User: The target is the DUF2787 domain-containing protein from Lentisphaera araneosa HTCC2155.

Target sequence: MNCLGLTINPKLNLLLTAIIMDHDVSRKSLTINFRDPNYSAERGGFHPVEIMIDERELIQYITDFSYLGRGAYPDLSKEIEFDFRNQIFCHLQREYALQDGAQVFKLWQANFVAYNDLGAYQIEVSIS

Starting nanobody, numbered sequentially along the chain: EVQLVESGGGLVQAGGSLRLSCVASGIPHPFITAAWYRQPPGNERDWVATIDFGGTNYADSVKGRFTVSRDNAKNTLYLQMNSLEPEDTATYYCWDSGLGIWGQGTLVTVSS

Reply: All structures and binding effects here are computed and would need confirming by experiment.

User: Are Ser97→Glu and Leu99→Met replacements I'd regret ordering, binding-wise?

Reply: No, predicted binding improves, and this variant becomes the baseline. In the binder's CDR3, Ser97 only grazes the target, whereas Glu97 makes a backbone hydrogen bond to target His47 and packs against Glu79, despite their shared charge. Met99 keeps leucine's contact with target Phe46 and adds Gly45 and Tyr115. Some packing is lost elsewhere, and neither replacement can take sole credit.

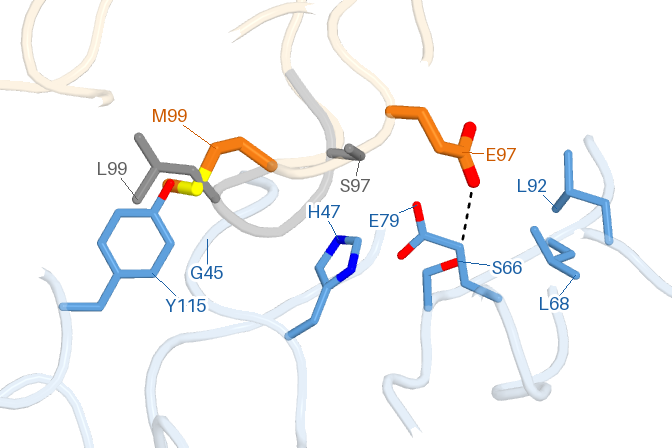
Ser97→Glu and Leu99→Met near target Gly45, His47, Glu79 and Tyr115, with old side chains gray, new ones orange and target residues blue. Here and below, any dashes link polar atoms that lie close in one sampled model; a bond that most other predictions lack is treated as absent in the text.

User: Would Glu97→Gln, Gly98→Gln and Gly100→Asp strengthen the binder's grip?

Reply: No, the predicted grip weakens. Gln97 swaps the charge conflict with target Glu79 for a hydrogen bond, and Asp100 bonds to target Tyr39. Gln98 reaches target Asn111 and Tyr115 but loses glycine's backbone bond to His47. Replacing two flexible glycines may strain CDR3 more than the new contacts repay.

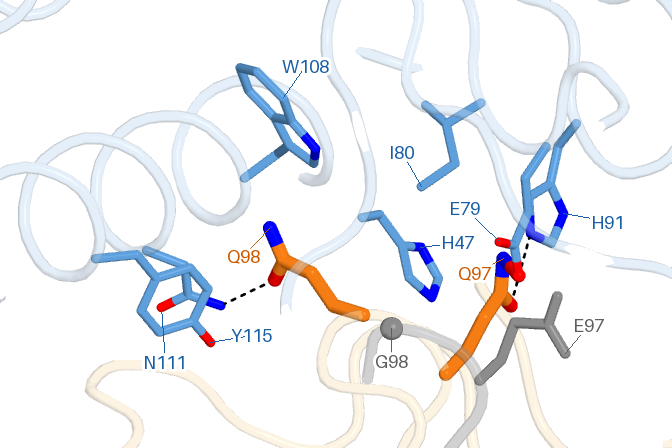
Glu97→Gln and Gly98→Gln near target His47, Glu79, Asn111 and Tyr115.

User: Were the binder to carry Thr33→Ser, Phe53→Val and Met99→Leu, how would it fare?

Reply: Likely far worse than the baseline, with no reliable binding arrangement predicted. In the baseline, Thr33 in CDR1 hydrogen-bonds to target His91, Phe53 in CDR2 rests on target Phe89, Tyr96, Asp100 and Val104, and Met99 lies against the target's Gly45–Phe46 loop. Any of these could be disturbed.

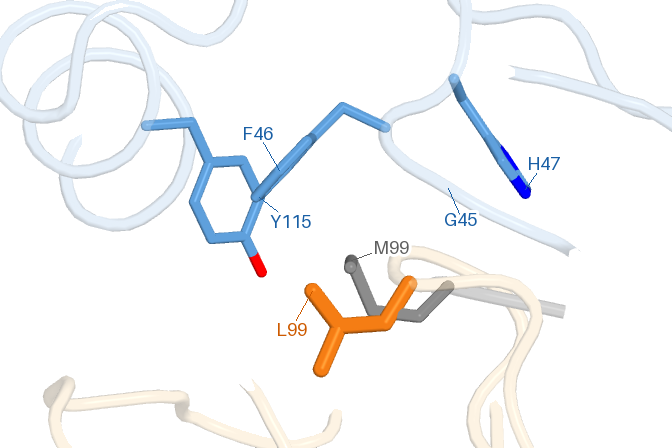
Met99→Leu beside target Gly45, Phe46, His47 and Tyr115.

User: Would I regret ordering Ile27→Gln, Ile32→Lys and Thr33→Ser?

Reply: Probably; predicted binding gets far worse, and these CDR1 changes leave the binder's placement uncertain. Ile27 only brushes the target, but Ile32 sits on target Val104 and Leu107, a greasy patch where lysine's charge would plausibly be unwelcome. Ser33 also lacks threonine's methyl group beside target His91, so the cause isn't isolated.

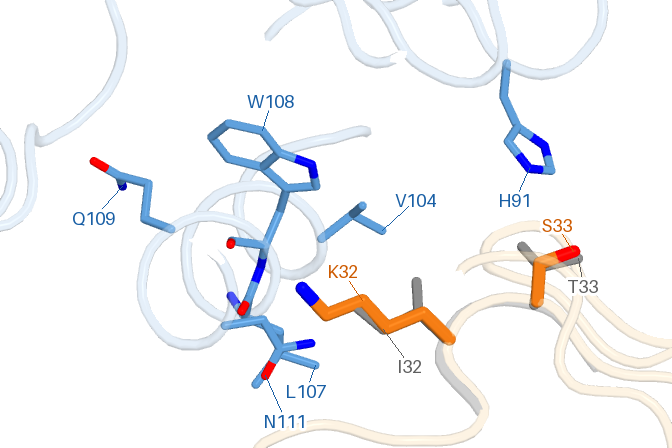
Ile32→Lys and Thr33→Ser, overlaid on the baseline's pose, near target His91, Val104 and Leu107.

User: Would Asn57→Asp tighten the grip?

Reply: No, the predicted grip is much weaker, with no dependable docking. Asn57 in the binder's CDR2 makes no consistent contact with the target, so the contacts don't explain this.

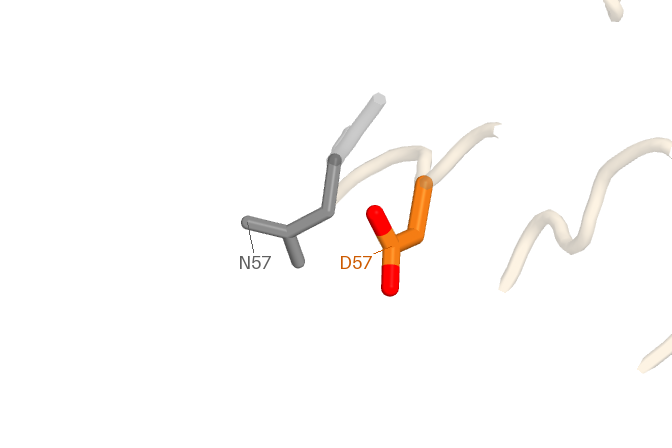
Asn57→Asp, with no target residue close enough to draw.

User: How would a binder with just Phe53→Val and Met99→Leu compare with the baseline?

Reply: Likely far worse, again without a clear position on the target, even with Thr33 retained. Leu99 already contacts target Phe46 in the starting design, so suspicion falls on Val53, which is probably too small to span target Phe89, Tyr96 and Val104.

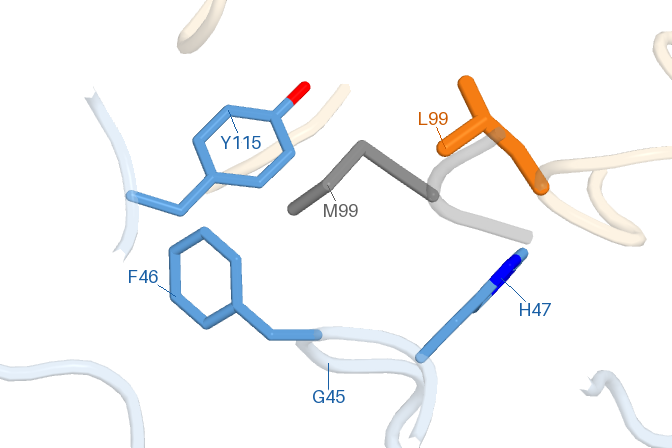
Met99→Leu near target Gly45, Phe46, His47 and Tyr115.

User: Are Pro30→Ala, Glu97→Ser and Met99→Leu an order I'd regret?

Reply: No, predicted binding improves, making this the new baseline, with positions 97 and 99 back at their starting residues. Pro30 has no stable contact, but Ala30 packs on target Leu107 and makes a backbone hydrogen bond to Asn111, taking over both roles from binder His29. Unlike proline, alanine has a backbone NH to donate, which may help.

His29 now bonds to target Tyr115, and binder Ile27 settles on Tyr115 and Leu118. Ser97 hydrogen-bonds to target Glu79 without charge repulsion, while Leu99 keeps the Gly45 backbone bond and the Phe46 packing.

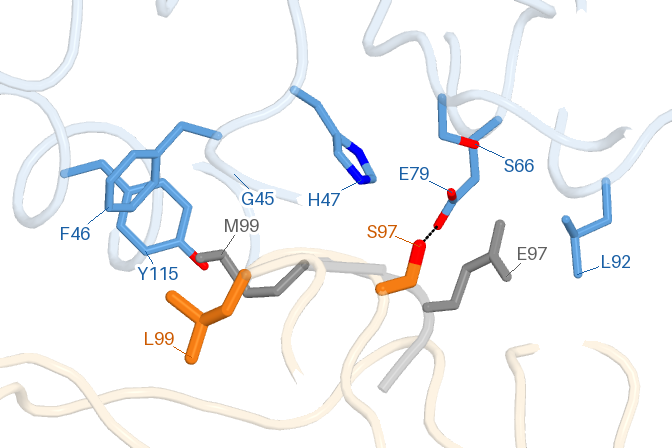
Glu97→Ser and Met99→Leu near target Gly45, Phe46, His47 and Glu79.

User: Would Ile27→Phe, Asp52→Leu and Gly100→Asn strengthen the hold?

Reply: No, the computed hold is far weaker, and no convincing complex emerges. In the baseline, Ile27 fits against target Ala114, Tyr115 and Leu118, Asp52 touches target His91 and Leu92, and Gly100 skims the target's Arg43–Gly45 loop. Extra bulk could crowd any of these sites.

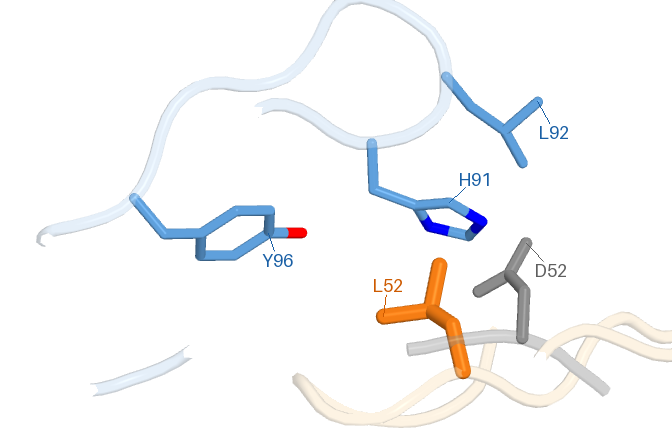
Asp52→Leu beside target His91, Leu92 and Tyr96.

User: Were the binder to carry Thr33→Ser, Phe53→Leu and Gly100→Gln, how would it do?

Reply: Likely far worse than the baseline, with its placement unresolved. Leucine stays hydrophobic but lacks the flat ring that Phe53 sets among target Phe89, His91 and Tyr96. That is a plausible cause, though Ser33 may disturb the bond to His91 and Gln100 adds bulk beside the target's loop.

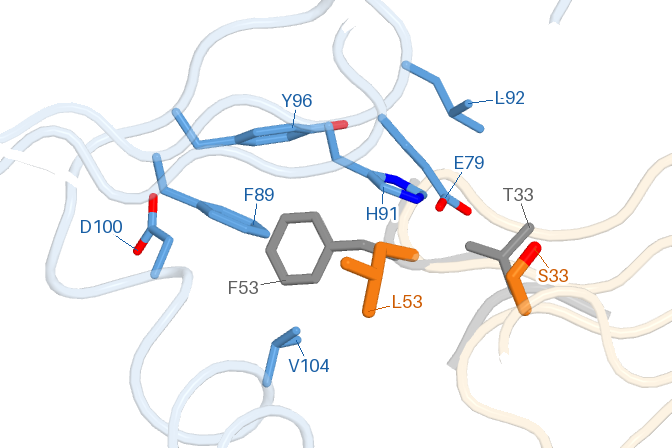
Phe53→Leu and Thr33→Ser near target Phe89, His91, Tyr96 and Val104.

User: Would I be sorry to order Phe53→Val, Ser97→Asp and Gly98→Tyr?

Reply: Probably; predicted binding falls sharply, with no trustworthy structure. The variant removes the Phe53 ring, puts an acid where Ser97 bonds to target Glu79, and adds a large side chain where Gly98 skirts target Phe46 and His47. Each could contribute.

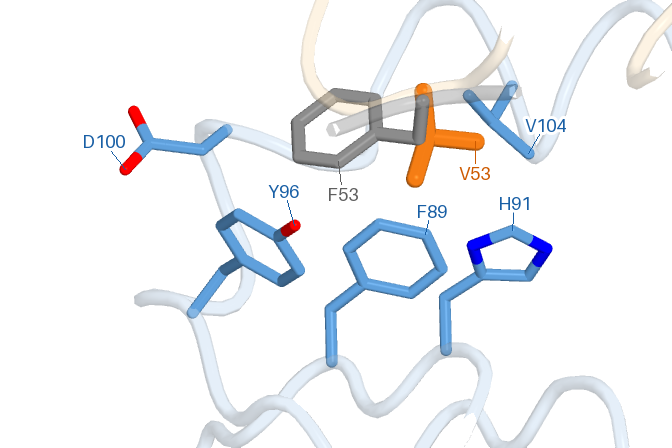
Phe53→Val among target Phe89, His91, Tyr96, Asp100 and Val104.

User: Would Gly54→Arg strengthen how the binder grips the target?

Reply: Yes, it strengthens predicted binding and joins the baseline. Gly54 in CDR2 hardly reaches target Tyr96, whereas arginine's long side chain packs against it. Binder Gly98 also regains its backbone bond to target His47. These gains apparently outweigh the nearby positive charge of target Arg94 and the lost contacts of binder Thr33 and Asp52 around target His91.

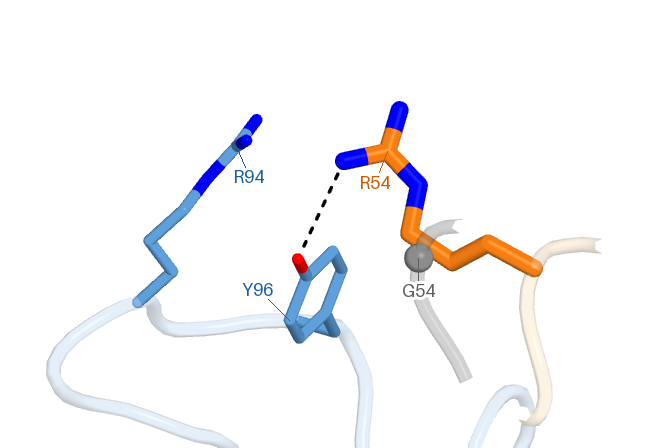
Gly54→Arg beside target Arg94 and Tyr96.

User: With Gly100→Asn alone, how would the binder fare?

Reply: Likely worse than the baseline, which stays. Binder Gly100 lightly touches target Gly44 and His47, and Asn100 packs on Gly44. That added contact doesn't explain the decline; perhaps CDR3 needs glycine's backbone freedom here.

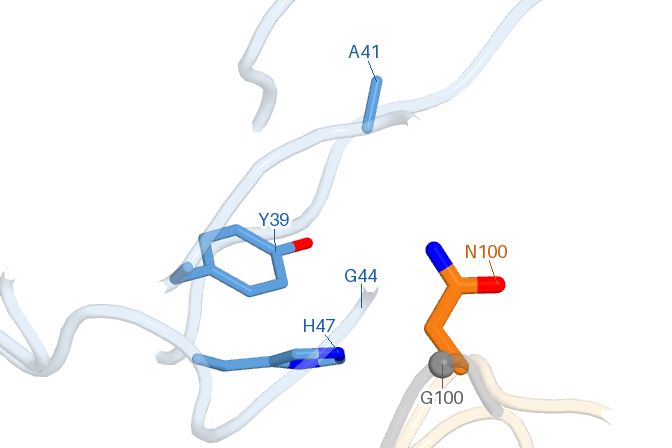
Gly100→Asn near target Tyr39, Gly44 and His47.

User: Is Phe53→Ala something I'd regret ordering?

Reply: Probably; predicted binding gets far worse, and the binder finds no settled position. A methyl group cannot cover target Phe89, His91, Tyr96 and Val104 as the ring does. This single replacement isolates the importance of Phe53 and fits the results for variants carrying valine or leucine there.

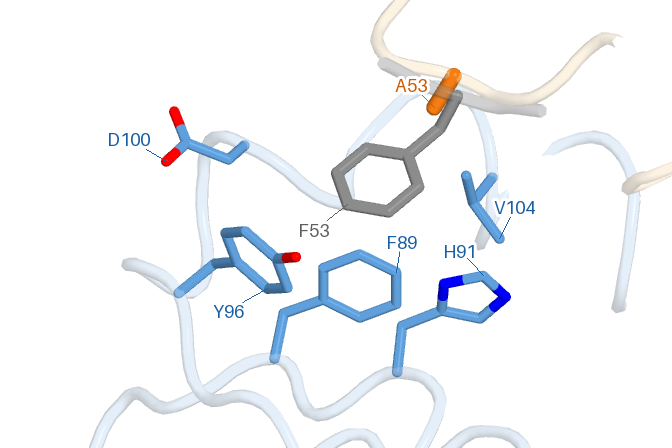
Phe53→Ala, overlaid on the baseline's pose, among target Phe89, His91, Tyr96 and Val104.

User: Would Gly98→Glu improve the grip?

Reply: No, the modelled grip weakens greatly, and the binder docks differently. Gly98's backbone bond to target His47 disappears, and Glu98 finds no lasting partner. Since variants with glutamine or tyrosine here also lose ground, the position may need glycine's small size or flexibility.

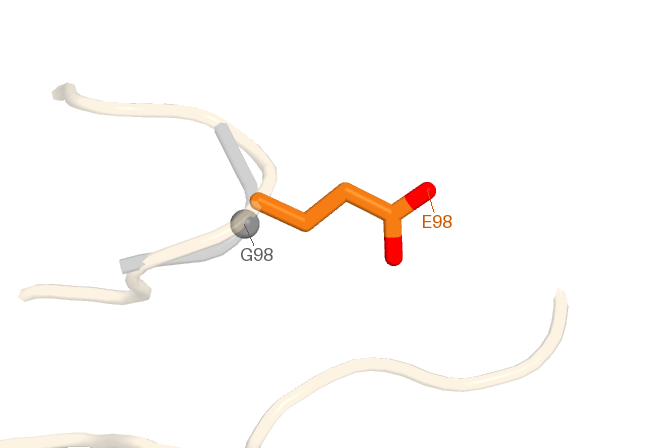
Gly98→Glu, with the baseline binder overlaid on the variant's pose and no target residue near enough to draw.

User: Were the binder to carry Ala30→Gly, Ile32→Phe and Ser97→Ala, how would it compare?

Reply: Likely far worse than the baseline. Gly30 keeps the backbone bond to target Asn111 but loses the Leu107 packing. Phe32 touches target Ile80 and Leu107, giving up Val104 and Trp108. Ala97 has no hydroxyl to offer target Glu79. All three lose something, so the blame can't be apportioned.

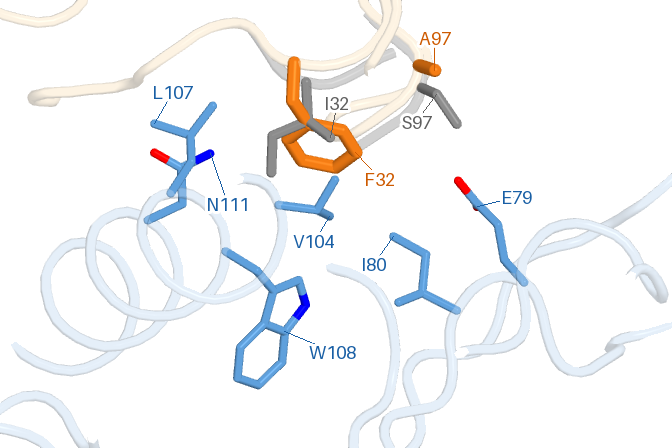
Ile32→Phe and Ser97→Ala near target Glu79, Ile80, Val104, Leu107 and Trp108.

User: Would I regret ordering Ile32→Val?

Reply: Probably; predicted binding gets far worse. One carbon shorter, Val32 still meets target Val104 and Leu107 but misses Trp108. The rest of CDR1 rearranges too: binder Ile27, His29 and Ala30 lose their contacts with target Leu118, Tyr115 and Leu107, respectively, and His29 returns to Leu107 and Asn111. Isoleucine's exact shape may help seat the whole loop.

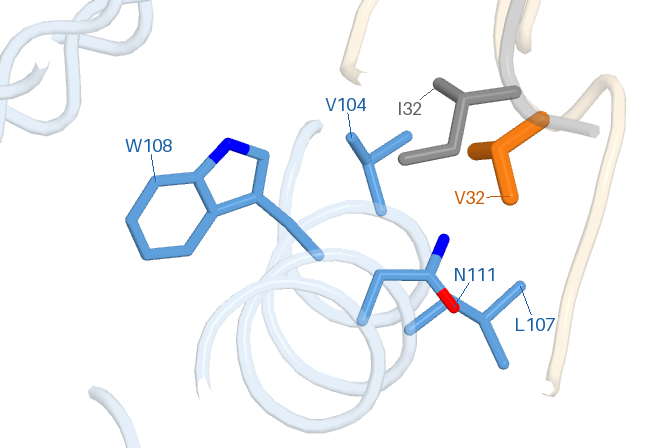
Ile32→Val beside target Val104, Leu107 and Trp108.

User: Would Ser97→Asp strengthen the binder's hold?

Reply: No, it weakens the predicted hold. Asp97 gains a backbone bond to target His47 but trades serine's hydrogen bond with Glu79 for a like-charge pairing, and CDR1 shifts as it does with Val32. Repulsion is a plausible cause. Glu97 appears in an improved variant, but it comes with Met99 and packs against Glu79, which may offset the cost.

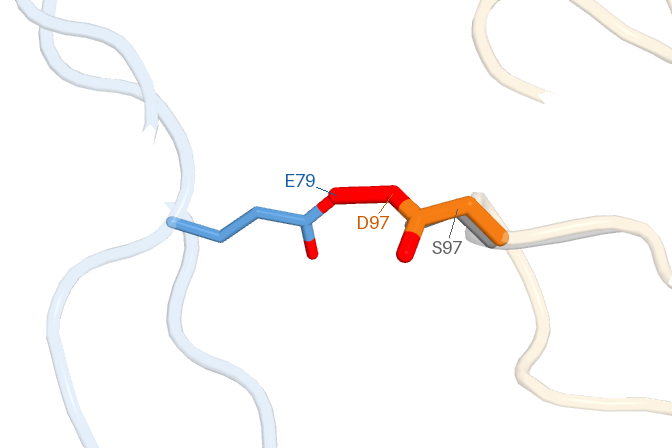
Ser97→Asp beside target Glu79.

User: Which design is best overall, and what does this target want from a binder?

Reply: The best carries Pro30→Ala and Gly54→Arg relative to the start. It is predicted to bind far better, with a confidently modelled interface.

Its sequence: EVQLVESGGGLVQAGGSLRLSCVASGIPHAFITAAWYRQPPGNERDWVATIDFRGTNYADSVKGRFTVSRDNAKNTLYLQMNSLEPEDTATYYCWDSGLGIWGQGTLVTVSS

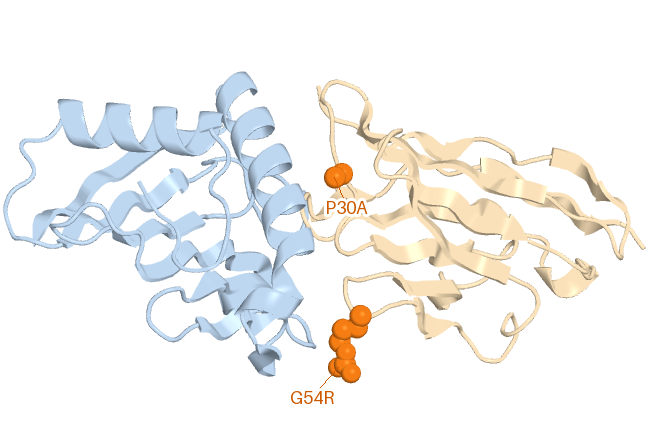
The whole final complex, with the target pale blue, the binder pale orange and side chains that differ from the start as orange spheres.

The predictions favor a closely fitted CDR1 along the target's helical surface. Ile32 covers target Val104, Leu107 and Trp108, Ala30 packs on Leu107 and offers its backbone to Asn111, His29 hydrogen-bonds to Tyr115, and Ile27 rests on Phe46, Tyr115 and Leu118. In CDR2, they favor the aromatic Phe53 among target Phe89, His91, Tyr96 and Val104, with the long Arg54 against Tyr96. In CDR3, they favor a small, neutral hydrogen-bonding Ser97 facing target Glu79, glycines at 98 and 100, and a hydrophobic Leu99 on target Phe46, with backbone bonds to Gly45 and His47.

The predictions argue against shrinking Phe53, reshaping Ile32, replacing either of those glycines, or placing aspartate at 97 or, for unexplained reasons, at 57. Extra contacts alone don't guarantee better predicted binding here.